The site on this HPt domain-containing protein from Gammaproteobacteria posed a mixed chemical problem. Leucine side chains lay between an acidic stretch and a patch of histidines and serines, with an arginine-bearing loop alongside. A binder had to cover the oily surface while accommodating the polar groups around it.

Target sequence: MNTLPARSRSSALFDANRLPQELESDEQALLQSLHEHYQSHISAIILALQKAINIDQNLAGAASLAHSVRASSISIGARRVAELMAELETHSERGDSQTCQQLLAQLEEAWPATCQAMREALM

Starting minibinder, 67 residues: SLEEEIEKLEEKIEHLEERYEEASAMLASGDIDPDDARFAGRFLEYLEVAIENARRRLRRAKREMAQ

Predicted starting complex, target first:
């Protein structure tokens, strides 16, 4: 397995170039804390999306959840997550439950890889 | 070279200042979600440190070049 996550400049999954890659130790500690905060929050959002879409059939709630994390996902470089949240918001507003279920599955698949790319960007 | 380092630092500072403006705009939004606000605040903390570190390095490089 050959990984280049810290070196990828235009990955559709994660854009490590949103922020500088040469970090002083105080910078690395703060960026690590920011990554951990984001990851904890997205994990909670995914669980809430699972409940809203698959259990409650609450698509208005799903749209609100997806909307709430788009800006932070773009800012931190989580491109695939940001794209999937935008699509989830759109299809939730349209009432398209089947597409929302498919997008949620794609988000669940992309999320572990995104977390790994974020960890490798800080190495 | 010092010239190349100065150019790279100036580009880095410009890039970081763009990110700072983006994070500040998130906080200025009237309907920002509280979790995005917490994210923006942490992002600004990081950016302030990174910008100050880069500015210190730039001042040092410019002084060395002037000698």
């Amino acid at each position: 397995m050959n990984t280049l996550p810290a070196r990828s400049r235009s990955s559709a999954l994660f854009d490590a170039n949103r922020l500088p890659q040469e970090l002083e130790s105080d910078e690395q500690a703060l960026l690590q804390s920011l990554h951990e905060h984001y990851q904890s929050h997205i994990s909670a959002i995914i669980l809430a999306l699972q409940k809203a879409i698959n259990i409650d059939q609450n698509l208005a709630g799903a749209a609100s959840l997806a909307h709430s994390v788009r800006a932070s996902s773009i800012s931190i470089g989580a491109r695939r997550v940001a794209e999937l949240m935008a699509e989830l918001e759109t299809h939730s507003e349209r009432g398209d439950s089947q597409t929302c279920q498919q997008l949620l599955a794609q988000l669940e698949e992309a999320w572990p890889a995104t977390c790994q790319a974020m960890r490798e960007a800080l190495m | 070279s010092l010239e190349e380092e100065i150019e790279k630092l100036e580009e880095k500072i410009e890039h970081l200042e763009e990110r700072y403006e983006e994070a500040s705009a998130m906080l200025a939004s009237g309907d920002i979600d509280p979790d995005d606000a917490r994210f923006a605040g942490r992002f600004l903390e990081y950016l302030e440190v990174a910008i100050e570190n880069a500015r210190r390095r730039l001042r040092r490089a410019k002084r060395e070049m002037a000698q």

All structures and binding effects described here were predicted by computation, and none was measured. Each trial mutated the incumbent, the best binder so far, and was compared with it.

## Trial 1: positions 19 and 42

The binder's arginine 19 and arginine 42 both became lysine. Arg19, in the first helix, had rested against the target's like-charged Arg18, while Arg42, in the second, hydrogen-bonded to the target's Ser33 and His37. Predicted stability was essentially unchanged, and the starting design stayed. Lys19 only grazed the target, but Lys42 kept the Ser33 bond and lay against Leu34 and His37, suggesting that neither arginine was indispensable here.

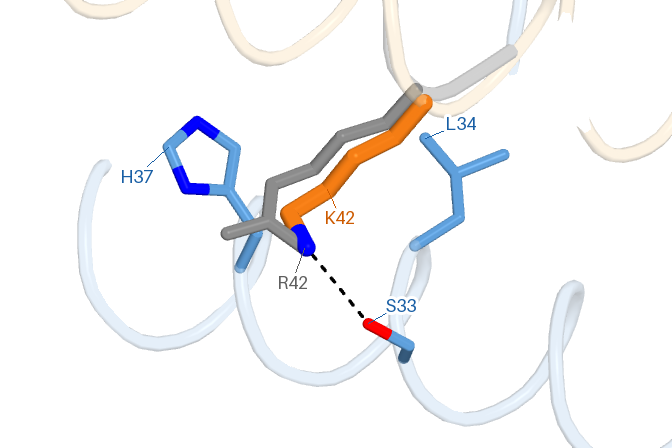
Arginine 42 to lysine near Ser33, Leu34 and His37, with the old side chain gray, the new one orange and target residues blue. Each close-up shows one of several predicted models, with close polar atoms joined by dashes; the discussion ignores those that don't recur across predictions.

## Trial 2: position 46

Tyrosine 46, in the second helix, was mutated to phenylalanine. It had lain against the target's Leu19, Glu27, Leu30 and Leu31. The mutation was predicted to stabilize the complex and was carried forward. Phe46 kept those neighbors and added Leu23, while the binder's Lys12 gained a salt bridge to the target's Glu27. A leucine-lined surface offers a hydroxyl little to bond with, so removing it probably made the ring easier to bury.

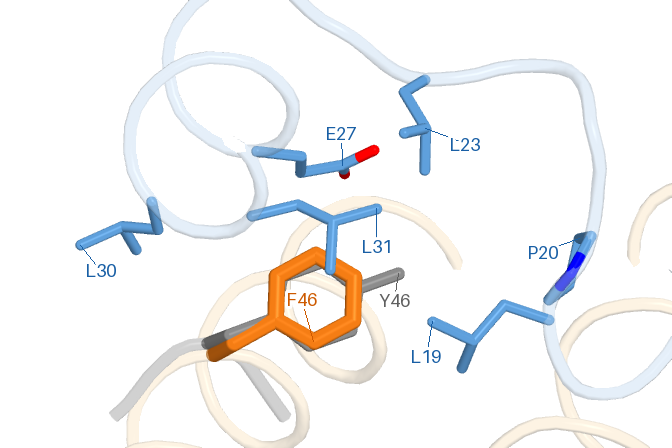
Tyrosine 46 to phenylalanine among the target's Leu19, Leu23, Glu27, Leu30 and Leu31.

## Trial 3: positions 12, 19 and 24

The first helix received lysine 12 to arginine, arginine 19 to lysine and serine 24 to threonine. Lys12 had engaged the target's Pro20, Glu27 and Glu22 backbone, Arg19 had bonded to the Arg18 backbone, and Ser24 had no lasting contact. Together they were predicted to destabilize the complex severely and were discarded. Arg12 retained only the salt bridge, Lys19 left Arg18, and the binder's His15 lost contacts along the same target loop. A loosened hold on that loop was a plausible cause.

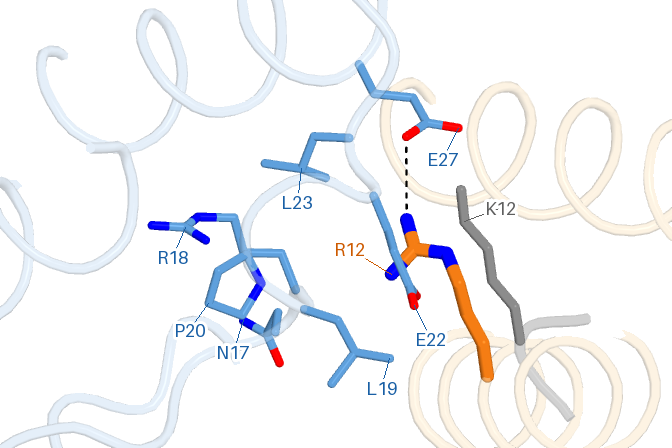
Lysine 12 to arginine beside the target's Pro20, Glu22 and Glu27.

## Trial 4: position 35

Aspartate 35, early in the second helix and hydrogen-bonded to the target's His41, became serine. Modelled stability held about level, leaving the incumbent in place. Ser35 preserved that bond and reached the target's Ser68 backbone, so a neutral polar group apparently served as well as a charge.

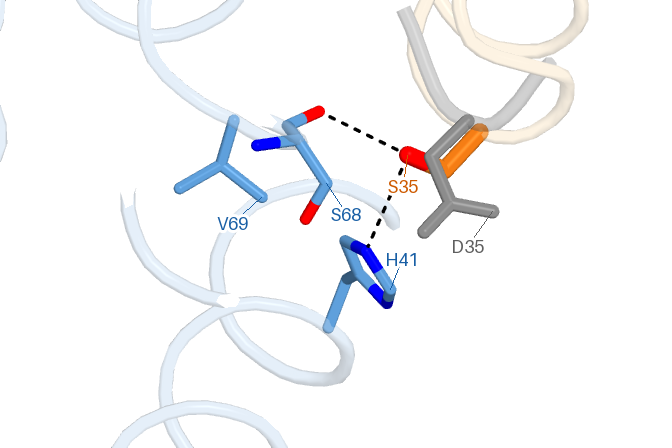
Aspartate 35 to serine near the target's His41, Ser68 and Val69.

## Trial 5: positions 17 and 40

This trial paired glutamate 17 to lysine in the first helix with alanine 40 to leucine in the second. Neither original residue touched the target consistently. The pair was predicted to stabilize the complex, and both entered the incumbent. Lys17 stayed clear of the target, while Leu40 reached its Ala71. The binder's Asp31 and Asp36 also gained hydrogen bonds to the target's His67 and Arg70 backbone, respectively. Added nonpolar coverage may have helped, although neither mutation was tested alone.

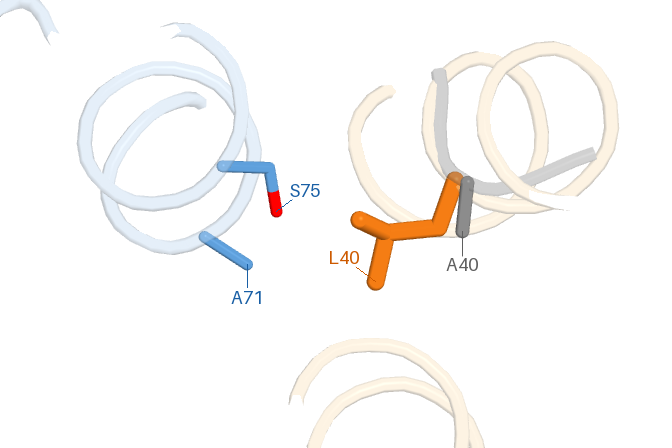
Alanine 40 to leucine near the target's Ala71 and Ser75.

## Trial 6: positions 19, 40 and 57

The mutations were arginine 19 to lysine, leucine 40 to alanine and, late in the second helix, arginine 57 to valine. The old side chains had met the target's Arg18, Ala71 and Glu24, respectively, the last through a salt bridge. Strong destabilization was predicted, and the set was dropped. None of the replacements held a steady target contact. With losses in separate regions, the blame could not be placed on any one.

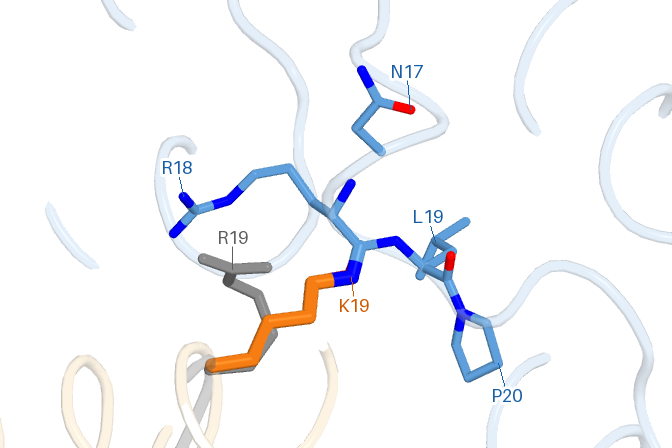
Arginine 19 to lysine beside the target's Asn17, Arg18, Leu19 and Pro20.

## Trial 7: positions 36 and 49

In the second helix, aspartate 36 became phenylalanine and valine 49 became methionine. Asp36 had hydrogen-bonded to the target backbone at Arg70, Ala71 and Ser72, and to the Ser72 side chain; Val49 had touched Leu30. The complex was predicted to be greatly destabilized, so neither was kept. Met49 extended to the target's Asp26 and Glu27, while Phe36 merely leaned on Ala71 and Ser72. A carboxylate can accept hydrogen bonds from exposed backbone amides and a phenyl ring cannot replace it, which likely explained much of the loss.

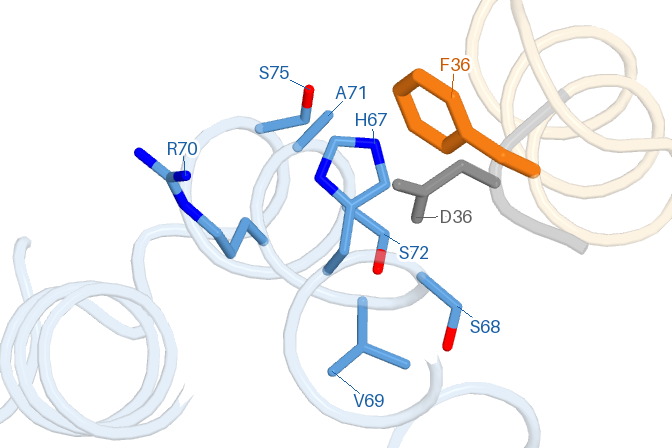
Aspartate 36 to phenylalanine beside the target's Arg70, Ala71 and Ser72.

## Trial 8: positions 12, 33 and 46

Lysine 12 to histidine was combined with aspartate 33 to leucine, in the binder's loop, and phenylalanine 46 to arginine. Lys12 had held the target's Pro20, Glu22 and Glu27, Asp33 had touched Ser68, and Phe46 had filled the leucine cluster. The prediction was a sharp destabilization, and the incumbent stood. Leu33 added the target's His67, but His12 only brushed Gln21, and Arg46 kept just Leu30 and Leu34. Placing a charge among leucines was probably costly, as was losing the Lys12 salt bridge.

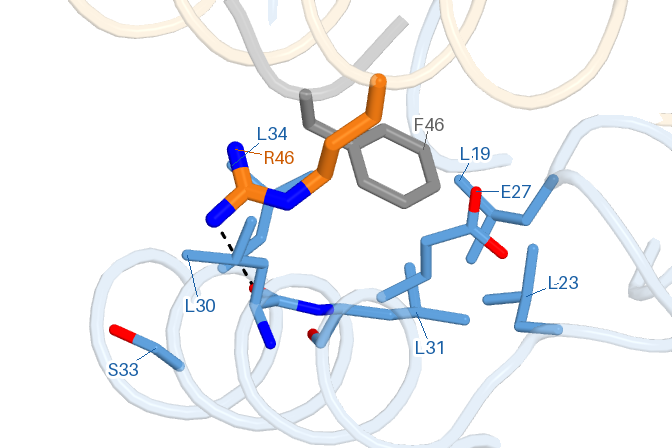
Phenylalanine 46 to arginine among the target's Leu19, Leu30, Leu31 and Leu34.

## Trial 9: positions 16, 19 and 39

Leucine 16 became phenylalanine, arginine 19 lysine and phenylalanine 39 histidine. The first two had contacted the target's Pro20 and Arg18, while Phe39, in the second helix, nestled among Leu34, Tyr38, Ser72 and Ile76. This combination was predicted to destabilize the complex heavily and was set aside. Phe16 added the target's Leu19, Lys19 lost the Arg18 backbone bond, and His39 kept its neighbors while bonding to Ser75. The contacts alone explained little, though burying a polar ring in a largely nonpolar pocket may have been expensive.

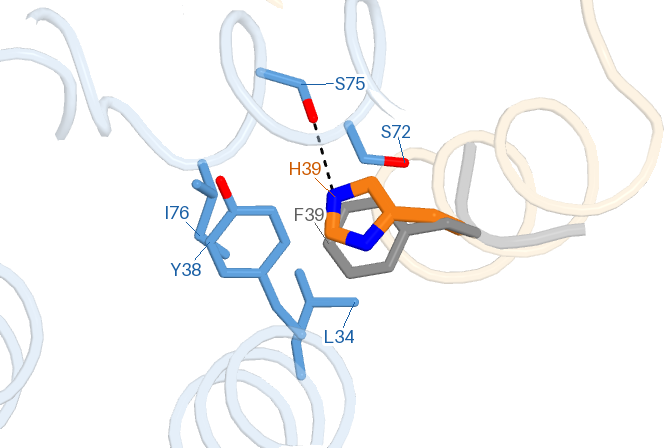
Phenylalanine 39 to histidine among the target's Leu34, Tyr38, Ser72, Ser75 and Ile76.

## Trial 10: position 22

Glutamate 22, in the first helix, had formed a salt bridge with the target's Arg18 and was mutated to lysine. The reversal was predicted to destabilize the complex, so glutamate remained. Lys22 put a positive charge near Arg18, presumably turning attraction into repulsion.

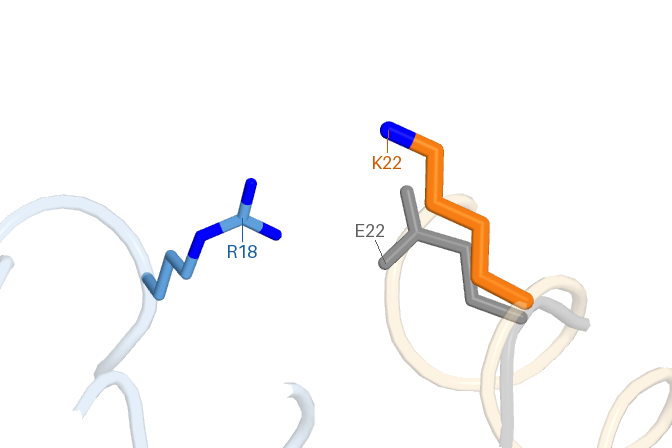
Glutamate 22 to lysine beside the target's Arg18.

## Trial 11: position 50

Alanine 50, resting on the target's Glu27 from the second helix, became serine. This made no appreciable difference to predicted stability and was not adopted. Ser50 touched the same residue without forming a hydrogen bond, so its hydroxyl seemed to add nothing.

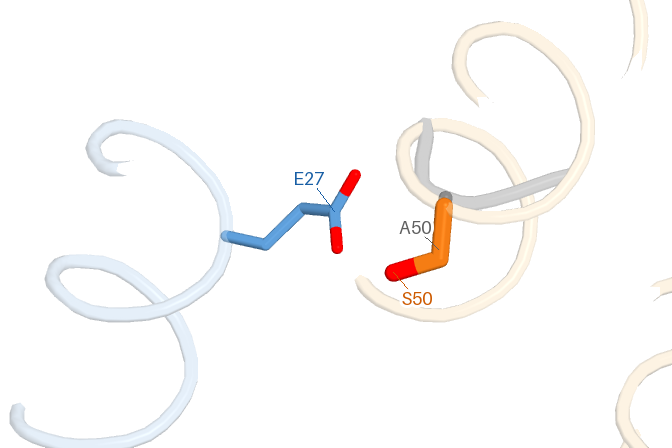
Alanine 50 to serine beside the target's Glu27.

## Trial 12: positions 36, 39 and 40

Aspartate 36 became glutamate, phenylalanine 39 leucine and leucine 40 phenylalanine. They had engaged, respectively, the target's Val69 to Ser72 segment, its Tyr38 pocket and its Ala71. A large destabilization was predicted, and all were rejected. Glu36 bonded only to the target's Ser72, Leu39 exchanged Ser72 and Ile76 for His37, and Phe40 touched Ala71 and Ser72. Conserving chemical class was not enough, perhaps because the longer acid fitted the backbone poorly and leucine underfilled the pocket.

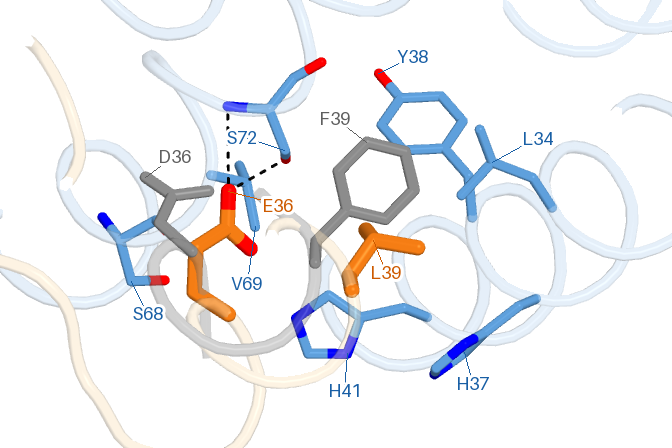
Aspartate 36 to glutamate and phenylalanine 39 to leucine near the target's Leu34, His37, Tyr38 and Ser72.

## Trial 13: positions 16 and 43

Leucine 16 to phenylalanine accompanied phenylalanine 43 to glutamate. Leu16 had touched the target's Pro20, and Phe43, midway along the second helix, its Leu19 and Ser75. The pair was predicted to destabilize the complex and went no further. Phe16 stayed on Pro20, while Glu43 bonded to Ser75 and lay against Leu34. That bond may not have repaid the cost of a charge beside leucine, and the binder's Phe46 also lost the target's Leu19 and Leu34.

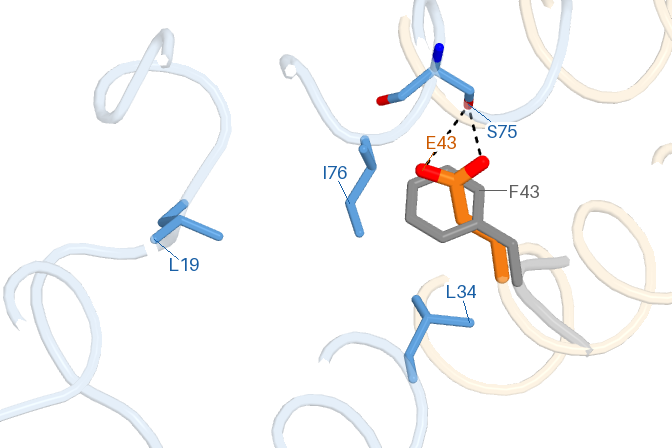
Phenylalanine 43 to glutamate near the target's Leu19, Leu34 and Ser75.

## Trial 14: positions 31, 42 and 43

The loop's aspartate 31 became glutamate, arginine 42 methionine and phenylalanine 43 leucine. Asp31 had bonded through its backbone to the target's His67, Arg42 had bonded to Ser33 and His37, and Phe43 had touched Leu19 and Ser75. Computed stability scarcely moved, and the incumbent was retained. Glu31 disengaged, Met42 lay on the target's Leu34 and His37, and Leu43 met Leu19 and Leu34. Either the lost hydrogen bonds mattered little or nonpolar contact offset them.

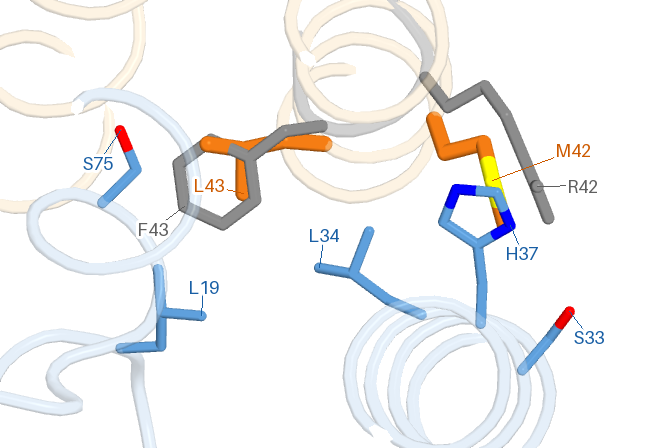
Arginine 42 to methionine and phenylalanine 43 to leucine near the target's Leu19, Ser33, Leu34 and His37.

## Trial 15: positions 16, 43 and 45

Leucine 16 became isoleucine, phenylalanine 43 valine and glutamate 45 histidine. Leu16 had rested on the target's Pro20 and Phe43 on Leu19 and Ser75, while Glu45, in the second helix, had no persistent partner. Together they were predicted to stabilize the complex, giving a new incumbent. Ile16 kept Pro20, Val43 touched Leu34, and His45 reached Leu30. The binder's Phe46 gained the target's Pro20 and Leu23. A smaller neighbor may have let that ring settle better, but the individual contributions remained unresolved.

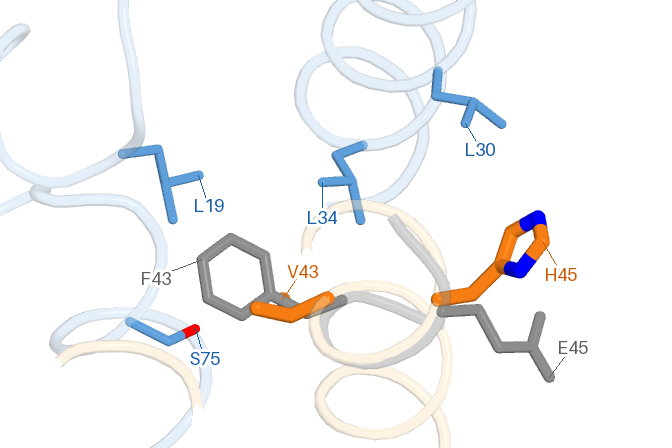
Phenylalanine 43 to valine and glutamate 45 to histidine near the target's Leu19, Leu30 and Leu34.

## Trial 16: position 19

Arginine 19, still lying against the target's Arg18, became asparagine. Destabilization was predicted, and arginine was kept. Asn19 bonded to the Arg18 backbone but no longer lay against that residue, and the binder's Asp35 lost contact with the target's His41. The long side chain's packing may have outweighed the like-charge penalty, although lysine had been tolerated in trial 1.

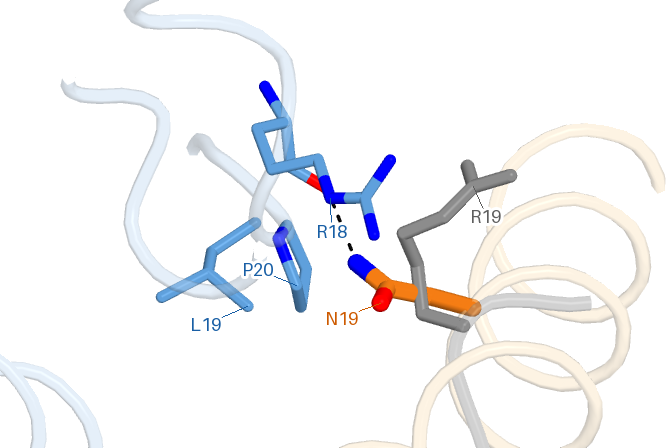
Arginine 19 to asparagine beside the target's Arg18, Leu19 and Pro20.

## The resulting design

The best design came from trial 15. It carried leucine 16 to isoleucine, glutamate 17 to lysine, alanine 40 to leucine, phenylalanine 43 to valine, glutamate 45 to histidine and tyrosine 46 to phenylalanine. Its interface was modelled with confidence, and the complex was predicted to be far more stable than the starting one.

Final sequence: SLEEEIEKLEEKIEHIKERYEEASAMLASGDIDPDDARFLGRVLHFLEVAIENARRRLRRAKREMAQ

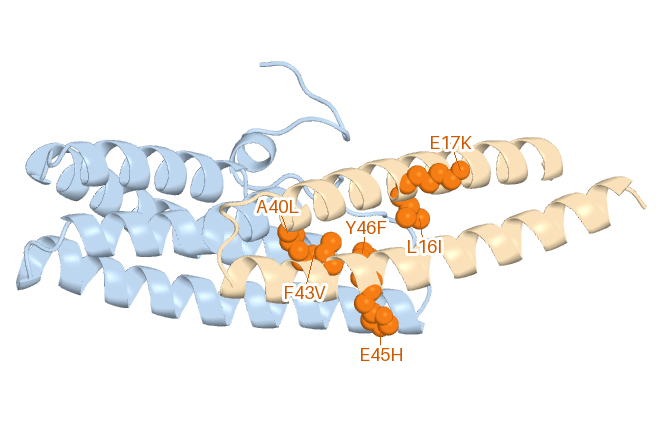
The whole final complex, with the target pale blue, the binder pale orange and side chains that differ from the start as orange spheres.

## What the target asked of a binder

The predictions favored a nonpolar center, with the binder's Phe46 in the target's leucine cluster and Phe39 in the pocket by Tyr38 and Ile76. Aliphatic residues at binder positions 16, 40 and 43, and histidine at 45, surrounded these rings in the best design, though each arrived with other mutations.

Around that center, the predictions favored a short carboxylate at binder position 36 for the target's Arg70 to Ser72 backbone, Lys12 for its Gln21 and Glu22 backbone, and Glu22 with Arg19 beside its Arg18. Binder positions 35, 42 and 50 appeared more forgiving.

Single mutations argued against a hydroxyl on the ring at 46, a positive charge at 22 and asparagine at 19. Less directly, combined mutations argued against charge at 43 or 46, a polar or smaller residue at 39, a larger one at 36 and replacing Lys12.